Tuning an antibody Fv against a Methylococcales prophage protein

The target is a prophage protein from Methylococcales, possibly a single domain of it: MNKKPCAHEYLAATEFGQVVICKECGRVSLHLQDMSLQFSVESFIGVANTLNEAAGKIMATAQRKPTPPSLKIVKH

The starting Fv, with its heavy (H:) and light (L:) chains each numbered sequentially, is: VH: EVQLQESGAELVRPGTSVKMSCKAAGYTFTNDFMGWVKQRPGHGLEWIGDIFLASGRVNYNEKFKGKATLTADTSSSTAYMQLSSLTSEDSALYYCARSQVKTGPNFAYWGQGTLVTVSA VL: DIVMTQSPASLSASVGETVTITCRASENIDYFLTWYQQKQGKSPQLLVYNADNLEEGVPSRFSGSGSGTQFSLKINSLQPEDFGSYYCQHRYIPPLTFGTGTKLEIK

In silico complex, binder last:
């Protein structure tokens, strides 16, 4: 008898990591190089917001050139 | 379907370098990986490394650090691999392979391969 | 490095038979296991990702299973186009090593 894990689909993948969701249970996995973290959807969204706020502050203090690279926003 | 056009076969001497290319014809770079894979007769497949096309950041197999150099030119949608200090052990078929968002970092599309023959 | 060992190294089978190819990882790779098919003289093609997700266009007679360190690819009712070599690869942590390969030949 085989116990099947959730079907895991990609939400994102970049050179920094991968984000995978199990559509059956809503568990979100963030894979960073040699570690992975598990979240509920709500917790993942919260962490993403925290990271985005921190990144914004870092960019504001870095005194970057006037035309920074554009980021592509993927709608959900 | 995405087509990957690899550069032609190379016959080269030991101790030299070779640079091969992989072009995604008519395709704009996105958040995708381009990987390079070595295949020798009687051997399986060996992962050389990946380059993230939008940023140019590379992850190398440690075995190929110093041997292979991966680069990309986003304006021409072309990835490159240079092999240095060639020996007979570098004679192989070299594939480029590309990911897509649906499958994450897995190689959904493959080139035809570039045959490199190192001969005195 | 995570070593990927495939079994058997070669397999002879007839059209219509069902076969199972296995892939063993030396360390836990969760579900980050990929299967590729390489027909004679052709480039590899993606069959299965994340252990049990079939790539679009792959016939349903192919199925993947497993997690942790033990994985299988099952091919029901073999067709002539299924003969060739099969490779697993993990995509858990670099280096992203391939399995040793399984050659599936017509009996």
């Amino acid at each position: 008898m085989n116990k099947k894990p959730c079907a895991h689909e990609y939400l994102a993948a970049t050179e920094f990591g991968q984000v995978v969701i199990c559509k059956e249970c809503g568990r979100v996995s963030l894979h960073l190089q040699d570690m992975s973290l598990q979240f509920s959807v709500e917790s993942f969204i919260g962490v993403a917001n925290t990271l985005n706020e921190a990144a914004g502050k870092i960019m504001a203090t870095a005194q970057r050139k006037p035309t920074p690279p554009s980021l592509k926003i993927v709608k959900h | 379907e995405v087509q990957l056009q690899e550069s032609g076969a190379e016959l080269v001497r030991p101790g030299t370098s070779v640079k091969m290319s992989c072009k995604a014809a008519g395709y704009t770079f996105t958040n995708d990986f381009m990987g390079w894979v070595k295949q020798r007769p009687g051997h399986g497949l060996e992962w050389i490394g990946d380059i993230f096309l939008a940023s140019g950041r590379v992850n190398y197999n440690e075995k190929f650090k110093g041997k292979a150099t991966l680069t990309a030119d986003t304006s021409s949608s072309t990835a490159y691999m240079q092999l240095s200090s060639l020996t007979s052990e570098d004679s192989a078929l070299y594939y480029c392979a590309r990911s897509q968002v649906k499958t994450g970092p897995n190689f959904a599309y493959w080139g035809q391969g570039t045959l490199v023959t190192v001969s005195a | 490095d995570i070593v990927m060992t495939q079994s058997p190294a070669s397999l002879s089978a007839s059209v219509g038979e069902t076969v199972t190819i296995t892939c063993r990882a030396s360390e836990n790779i969760d579900y980050f296991l990929t299967w590729y098919q390489q027909k004679q003289g052709k480039s590899p093609q993606l069959l299965v990702y994340n252990a049990d997700n079939l790539e679009e266009g792959v016939p349903s007679r192919f199925s993947g299973s497993g997690s942790g360190t033990q994985f299988s690819l099952k091919i029901n009712s073999l067709q002539p186009e299924d003969f060739g070599s099969y490779y697993c690869q993990h995509r858990y942590i670099p280096p992203l090593t391939f399995g040793t390969g399984t050659k599936l030949e017509i009996k």

Every structure and binding outcome here is a computed prediction, and none has been measured in the laboratory.

We begin with L:N50R, in CDR-L2. With this mutation, the binder is predicted to bind the target less strongly. A small neutral amide becomes a long, positively charged side chain, but neither version settles into a reliable position on the target, so we have no contacts to explain the difference. The starting design remains our incumbent, the best so far.

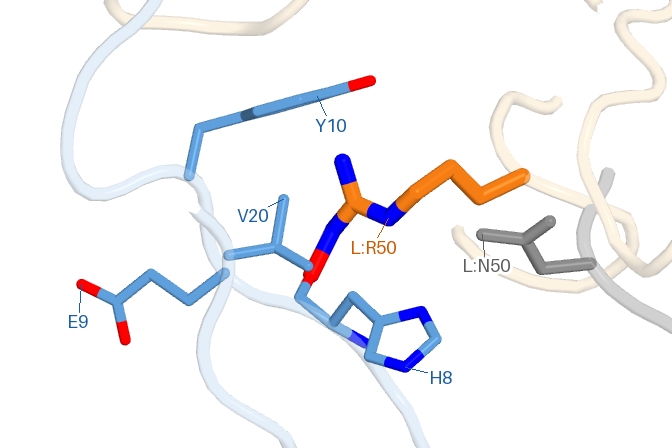
The L:N50R site, with the old side chain in gray, the new one in orange, and target His8, Glu9, Tyr10 and Val20 in blue. These views use one predicted model apiece and draw its polar contacts as dashes; the text counts only contacts that most of the models share.

Next we take L:Y31F and L:P94Y together. The variant's predicted grip is tighter than before, and a well-defined complex appears. In CDR-L1, L:Phe31 rests against the target's His8 and Val20, a plausible home for a ring without a hydroxyl. In CDR-L3, L:Tyr94 lies against the target's Gln33, and their backbones share a hydrogen bond. Tyrosine has a backbone NH that proline lacks, which may help, though we cannot divide the credit between the mutations. Both are carried forward.

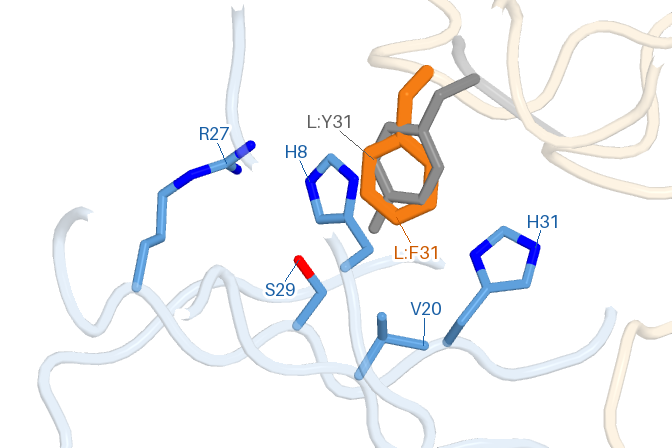
L:Y31F, shown with target His8, Val20, Arg27, Ser29 and His31.

Now we add H:V101R in CDR-H3 and L:L96Y in CDR-L3. This variant is predicted to bind more avidly than the incumbent, and the binder shifts on the target. H:Val101 touched the target's Ala13 and Thr14 and made a backbone hydrogen bond to Gln18, whereas the arginine only grazes Tyr10. H:Phe33 now covers Ala13 and Thr14, with H:Phe52 also reaching Thr14.

Meanwhile, L:Tyr96 hydrogen-bonds to the target's Gln33, where leucine had no lasting contact and no polar group to offer. L:Tyr92 leaves the target's Ser36, and L:Tyr94 loses its backbone-to-backbone bond. The gain could come from the new bond, the rearrangement or both. We keep the pair.

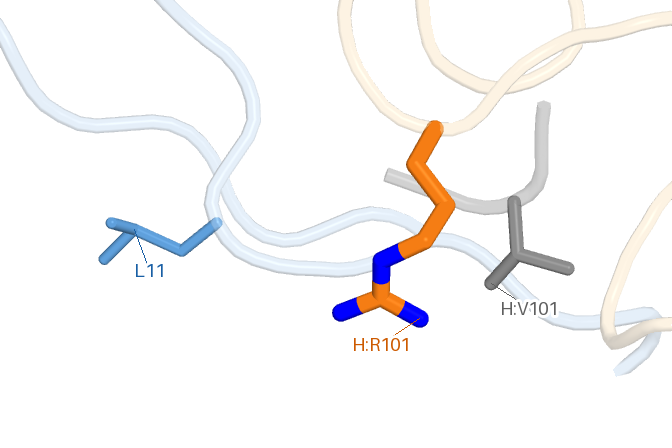
H:V101R near target Leu11, with the old binder laid onto the new pose.

The next step is L:F31V. The predicted advantage goes to the incumbent, by a wide margin. The phenylalanine lay across the target's His8 and Val20, and with valine there is no longer a dependable complex. Valine is hydrophobic too, so the likely lesson is that this patch needs the reach and flat face of a ring.

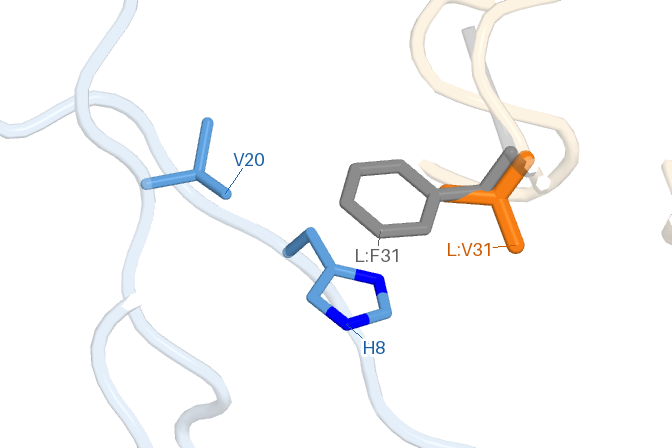
L:F31V beside target His8 and Val20, with the variant laid onto the earlier design's pose.

We turn to L:R91K, in CDR-L3. Benchmarked against the incumbent, it ranks higher for predicted binding. Arginine and lysine both make a backbone hydrogen bond to the target's Gln18, and both are positively charged. The slimmer lysine may be easier to accommodate, but the contacts do not explain the gain. This becomes the incumbent.

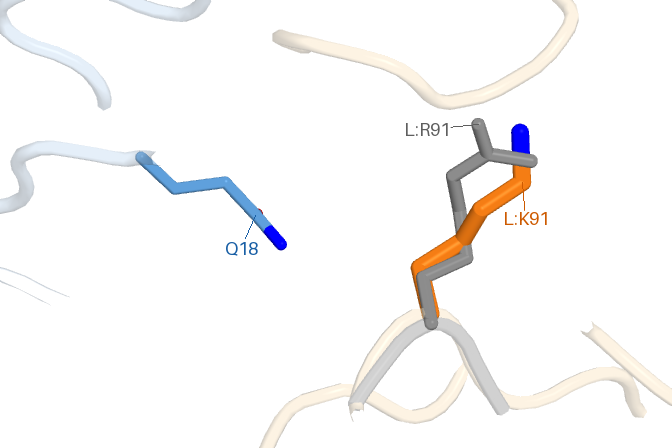
L:R91K, shown with target Gln18.

With H:K102Y and L:Y49W introduced together, predicted affinity falls sharply. Both positions face the target's Tyr10: H:Lys102 brushes it from CDR-H3, and L:Tyr49, a framework residue, sits against it. The variant cannot be placed with any certainty. Added bulk may crowd Tyr10, although either mutation could be responsible. We keep neither.

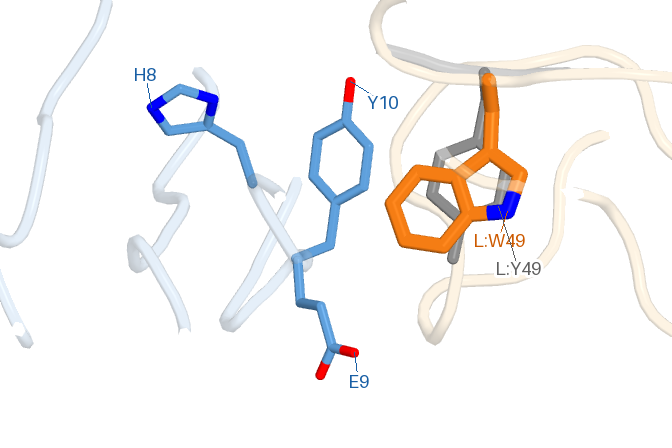
L:Y49W with target His8, Glu9 and Tyr10, the variant laid onto the earlier design's pose.

If we make L:F32L, in CDR-L1, the binder is expected to bind less strongly. The phenylalanine spans the target's Gln18 and His31, while leucine reaches only His31. L:Asp30 and L:Phe31 pick up contact with His31, and H:Arg57 forms a salt bridge with the target's Glu15. But L:Tyr92 loses its hold on His31, and H:Phe33 leaves the target's Ala13. The ring seems to keep its neighbours in place as well as making contacts of its own, and it stays.

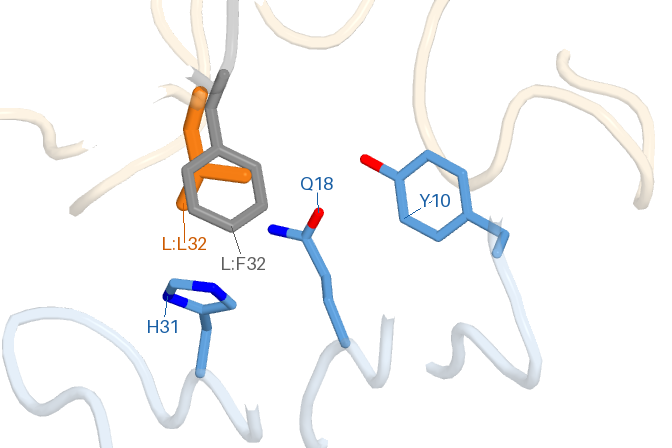
L:F32L, shown with target Tyr10, Gln18 and His31.

Now consider H:P105V with L:N53S. The variant's modelled grip is far looser than before, with no trustworthy placement on the target. In the incumbent, H:Pro105 nestles against the target's Tyr10 and Gln18, and L:Asn53 hydrogen-bonds to the backbone of His8. Valine gives up proline's constraint on CDR-H3, and serine may be too short to reach that backbone. Either could account for the loss, and we drop both.

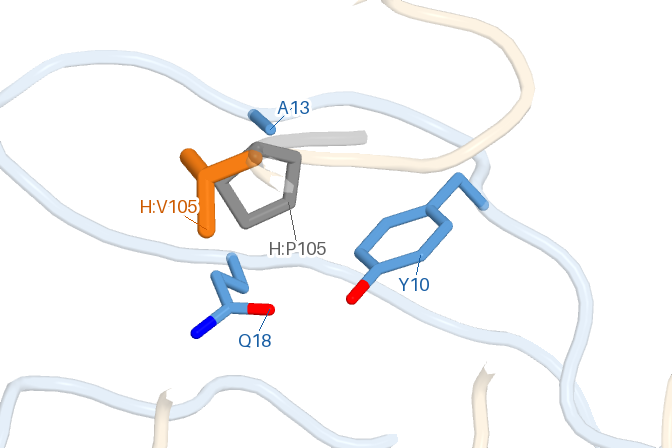
H:P105V with target Tyr10, Ala13 and Gln18, the variant laid onto the earlier design's pose.

Staying in CDR-H3, we try H:G104A. It is expected to bind much less avidly than the incumbent. The glycine makes only glancing contact with the target's Tyr10 and Ala13, yet adding a methyl group leaves the complex unresolved. Perhaps there is no room, or perhaps the loop needs a backbone shape that glycine adopts most easily. Glycine stays, and we see that a residue can matter while making very little contact.

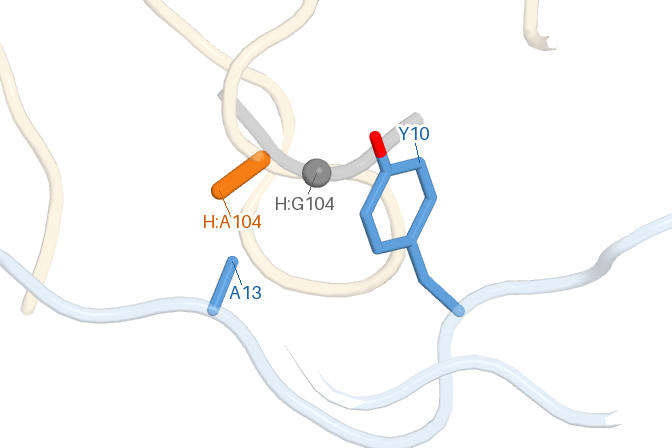
H:G104A near target Tyr10 and Ala13, with the variant laid onto the earlier design's pose.

Then comes H:F52Y with H:K102I. In the predicted comparison, the advantage is the incumbent's. In CDR-H2, tyrosine touches the target's Thr14 and Glu15 just as phenylalanine did, with no hydrogen bond to show for its hydroxyl. Isoleucine skims Tyr10 as lysine did. The contacts reveal neither why this is worse nor which mutation matters, and we set both aside.

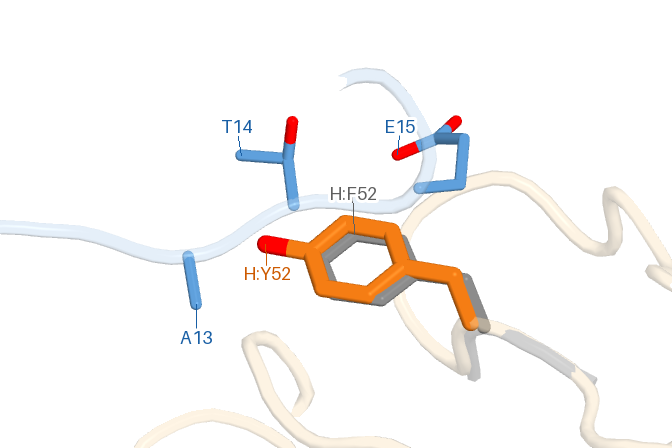
H:F52Y, shown with target Ala13, Thr14 and Glu15.

Back in CDR-L3, we benchmark L:Y92V against the incumbent, and it ranks lower for predicted binding. Valine preserves both the backbone hydrogen bond to the target's His31 and the contact against it, but neighbouring L:Ile93 loses touch with the target's Asp34. The larger ring may cover His31 better or support this stretch of loop, so the tyrosine remains.

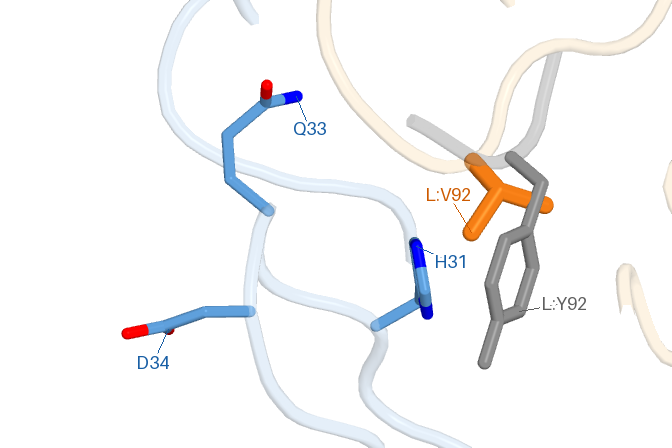
L:Y92V, shown with target His31, Gln33 and Asp34.

With H:F33Y and L:I93V introduced, computed affinity drops steeply. In CDR-H1, H:Phe33 lay along the target's Ala13, Thr14 and Glu15. Tyrosine gains a hydrogen bond to the Thr14 backbone but stays snug only against Glu15. The shorter L:Val93 keeps the target's Asp34 and loses Gln33.

Elsewhere, L:Asn50 gains contact with the target's His8, but H:Arg57 leaves Glu15, and both L:Phe32 and L:Lys91 let go of Gln18. The new hydrogen bond apparently cannot offset so wide a disturbance, whichever mutation causes it. The incumbent stands.

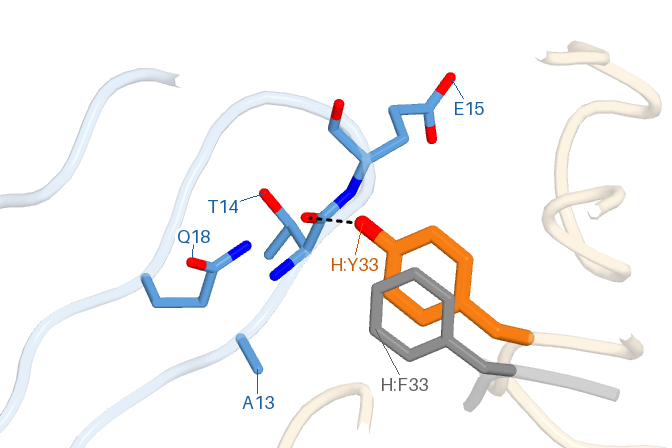
H:F33Y, shown with target Ala13, Thr14, Glu15 and Gln18.

If we make H:F52N on its own, the binder is predicted to bind about as strongly as before. Asparagine gives up the ring's contact with the target's Thr14, but stays against Glu15 and hydrogen-bonds to it, while H:Arg57 forms a salt bridge with the same glutamate. Polar bonds appear to make up for the lost surface. With no clear gain, we retain phenylalanine.

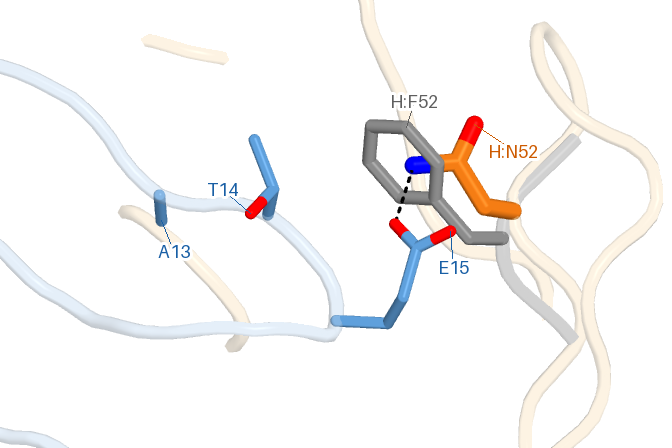
H:F52N, shown with target Ala13, Thr14 and Glu15.

We move to L:D52N, in CDR-L2. The variant's predicted grip is tighter than before. Aspartate only hovered at the edge of the target's Pro5, Cys6 and Ala7, whereas asparagine hydrogen-bonds to the backbone of Cys6. The side chains are nearly the same size, but the amide can donate a hydrogen to a backbone carbonyl, which a charged carboxylate cannot. That, perhaps with the removal of the charge, probably explains the gain. We have a new incumbent.

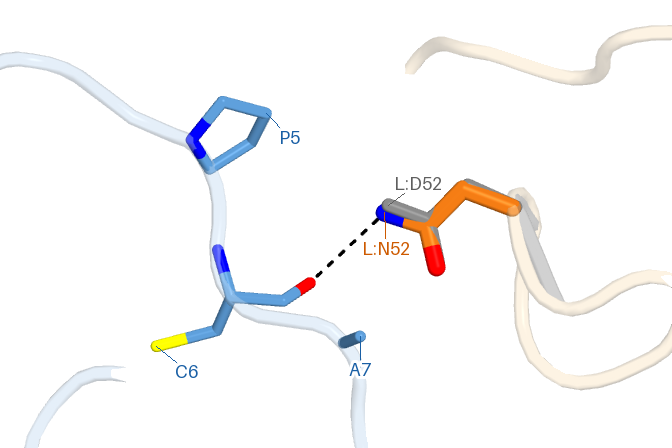
L:D52N, shown with target Pro5, Cys6 and Ala7.

Now we pair H:P105N with L:Y49W. This variant is predicted to bind far less avidly than the incumbent. Tryptophan still meets the target's Tyr10, but asparagine loses proline's close fit to Tyr10 and Gln18, merely brushing Thr14 and Gln18. H:Phe33 comes off Ala13 and Thr14, and H:Phe52 off Thr14.

New polar links appear, from H:Arg101 to the target's Ala13 backbone, from L:Asp30 to Arg27, and from the L:Lys91 backbone to His31, but they seem a poor exchange. Lost proline packing is a reasonable suspect, yet the tryptophan was also part of an earlier losing pair. We keep neither mutation.

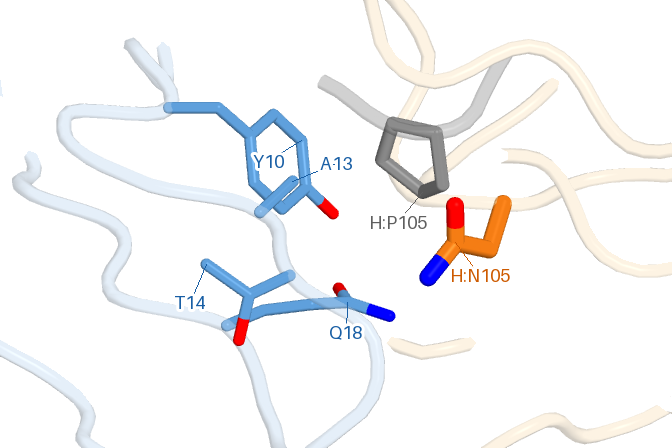
H:P105N, shown with target Tyr10, Ala13, Thr14 and Gln18.

Next is H:R57L with H:K102M. The predicted advantage lies heavily with the incumbent. In CDR-H2, H:Arg57 lies against the target's Glu15 and Phe16, while leucine reaches only Glu15 and brings no complementary charge. Methionine makes faint contact with Glu9 and Tyr10, little different from lysine's touch on Tyr10. Losing the arginine offers the more visible explanation, but both mutations remove a positive charge and we cannot separate them. Both are dropped.

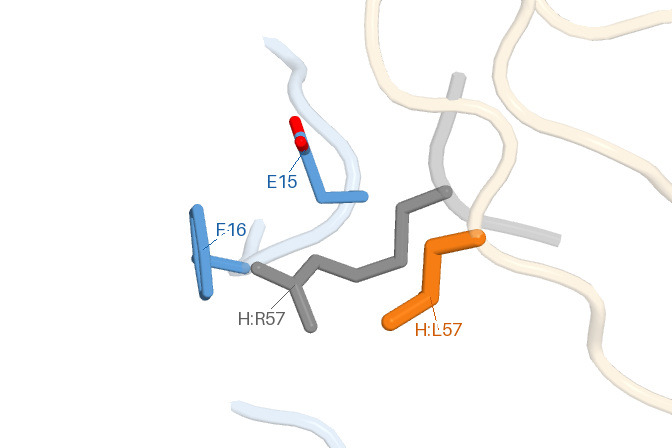
H:R57L, shown with target Glu15 and Phe16.

The best design therefore carries H:V101R, L:Y31F, L:D52N, L:R91K, L:P94Y and L:L96Y. It has a confidently modelled interface and is predicted to bind far better than the starting Fv.

Its sequence is: VH: EVQLQESGAELVRPGTSVKMSCKAAGYTFTNDFMGWVKQRPGHGLEWIGDIFLASGRVNYNEKFKGKATLTADTSSSTAYMQLSSLTSEDSALYYCARSQRKTGPNFAYWGQGTLVTVSA VL: DIVMTQSPASLSASVGETVTITCRASENIDFFLTWYQQKQGKSPQLLVYNANNLEEGVPSRFSGSGSGTQFSLKINSLQPEDFGSYYCQHKYIYPYTFGTGTKLEIK

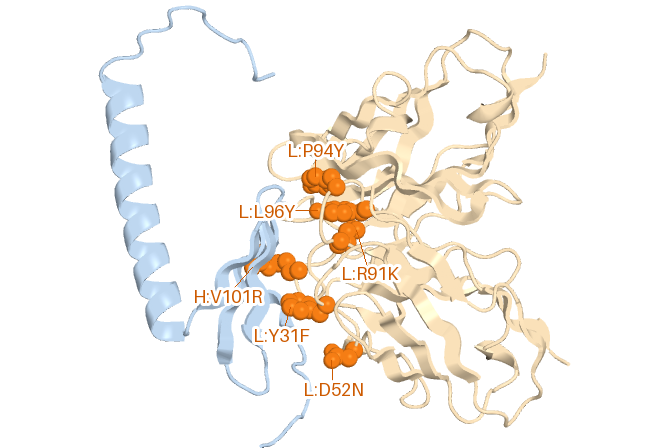
The final complex, with the target in pale blue, the binder in pale orange, and side chains that differ from the start as orange spheres.

So what does this target want? The predictions favor aromatic rings against its strands: L:Phe31 on His8 and Val20, L:Phe32 across Gln18 and His31, and L:Tyr92 on His31. A smaller aliphatic residue at any of these binder positions weakens predicted binding. The target's Gln33 is held by L:Ile93, L:Tyr94 and the hydrogen bond from L:Tyr96, and its Gln18 by the backbone of L:Lys91, where lysine is preferred to arginine.

Toward the target's N-terminus, the predictions favor neutral amides. L:Asn52 bonds to the Cys6 backbone, L:Asn50 and L:Asn53 to the His8 backbone, and L:Asn50 also to Tyr10. Around that tyrosine, they favor keeping H:Gly104 and, on the weaker evidence of paired mutations, H:Pro105, H:Lys102 and L:Tyr49.

The target's stretch from Ala13 to Phe16 is met by H:Phe33, H:Phe52 and H:Arg57, with H:Ser55 hydrogen-bonding to Glu15. Here there is some freedom, since asparagine serves about as well at H:52. Overall, the predictions argue against shrinking the light-chain rings, adding bulk beside the target's Tyr10, or accepting new polar bonds at the cost of a close fit across the interface.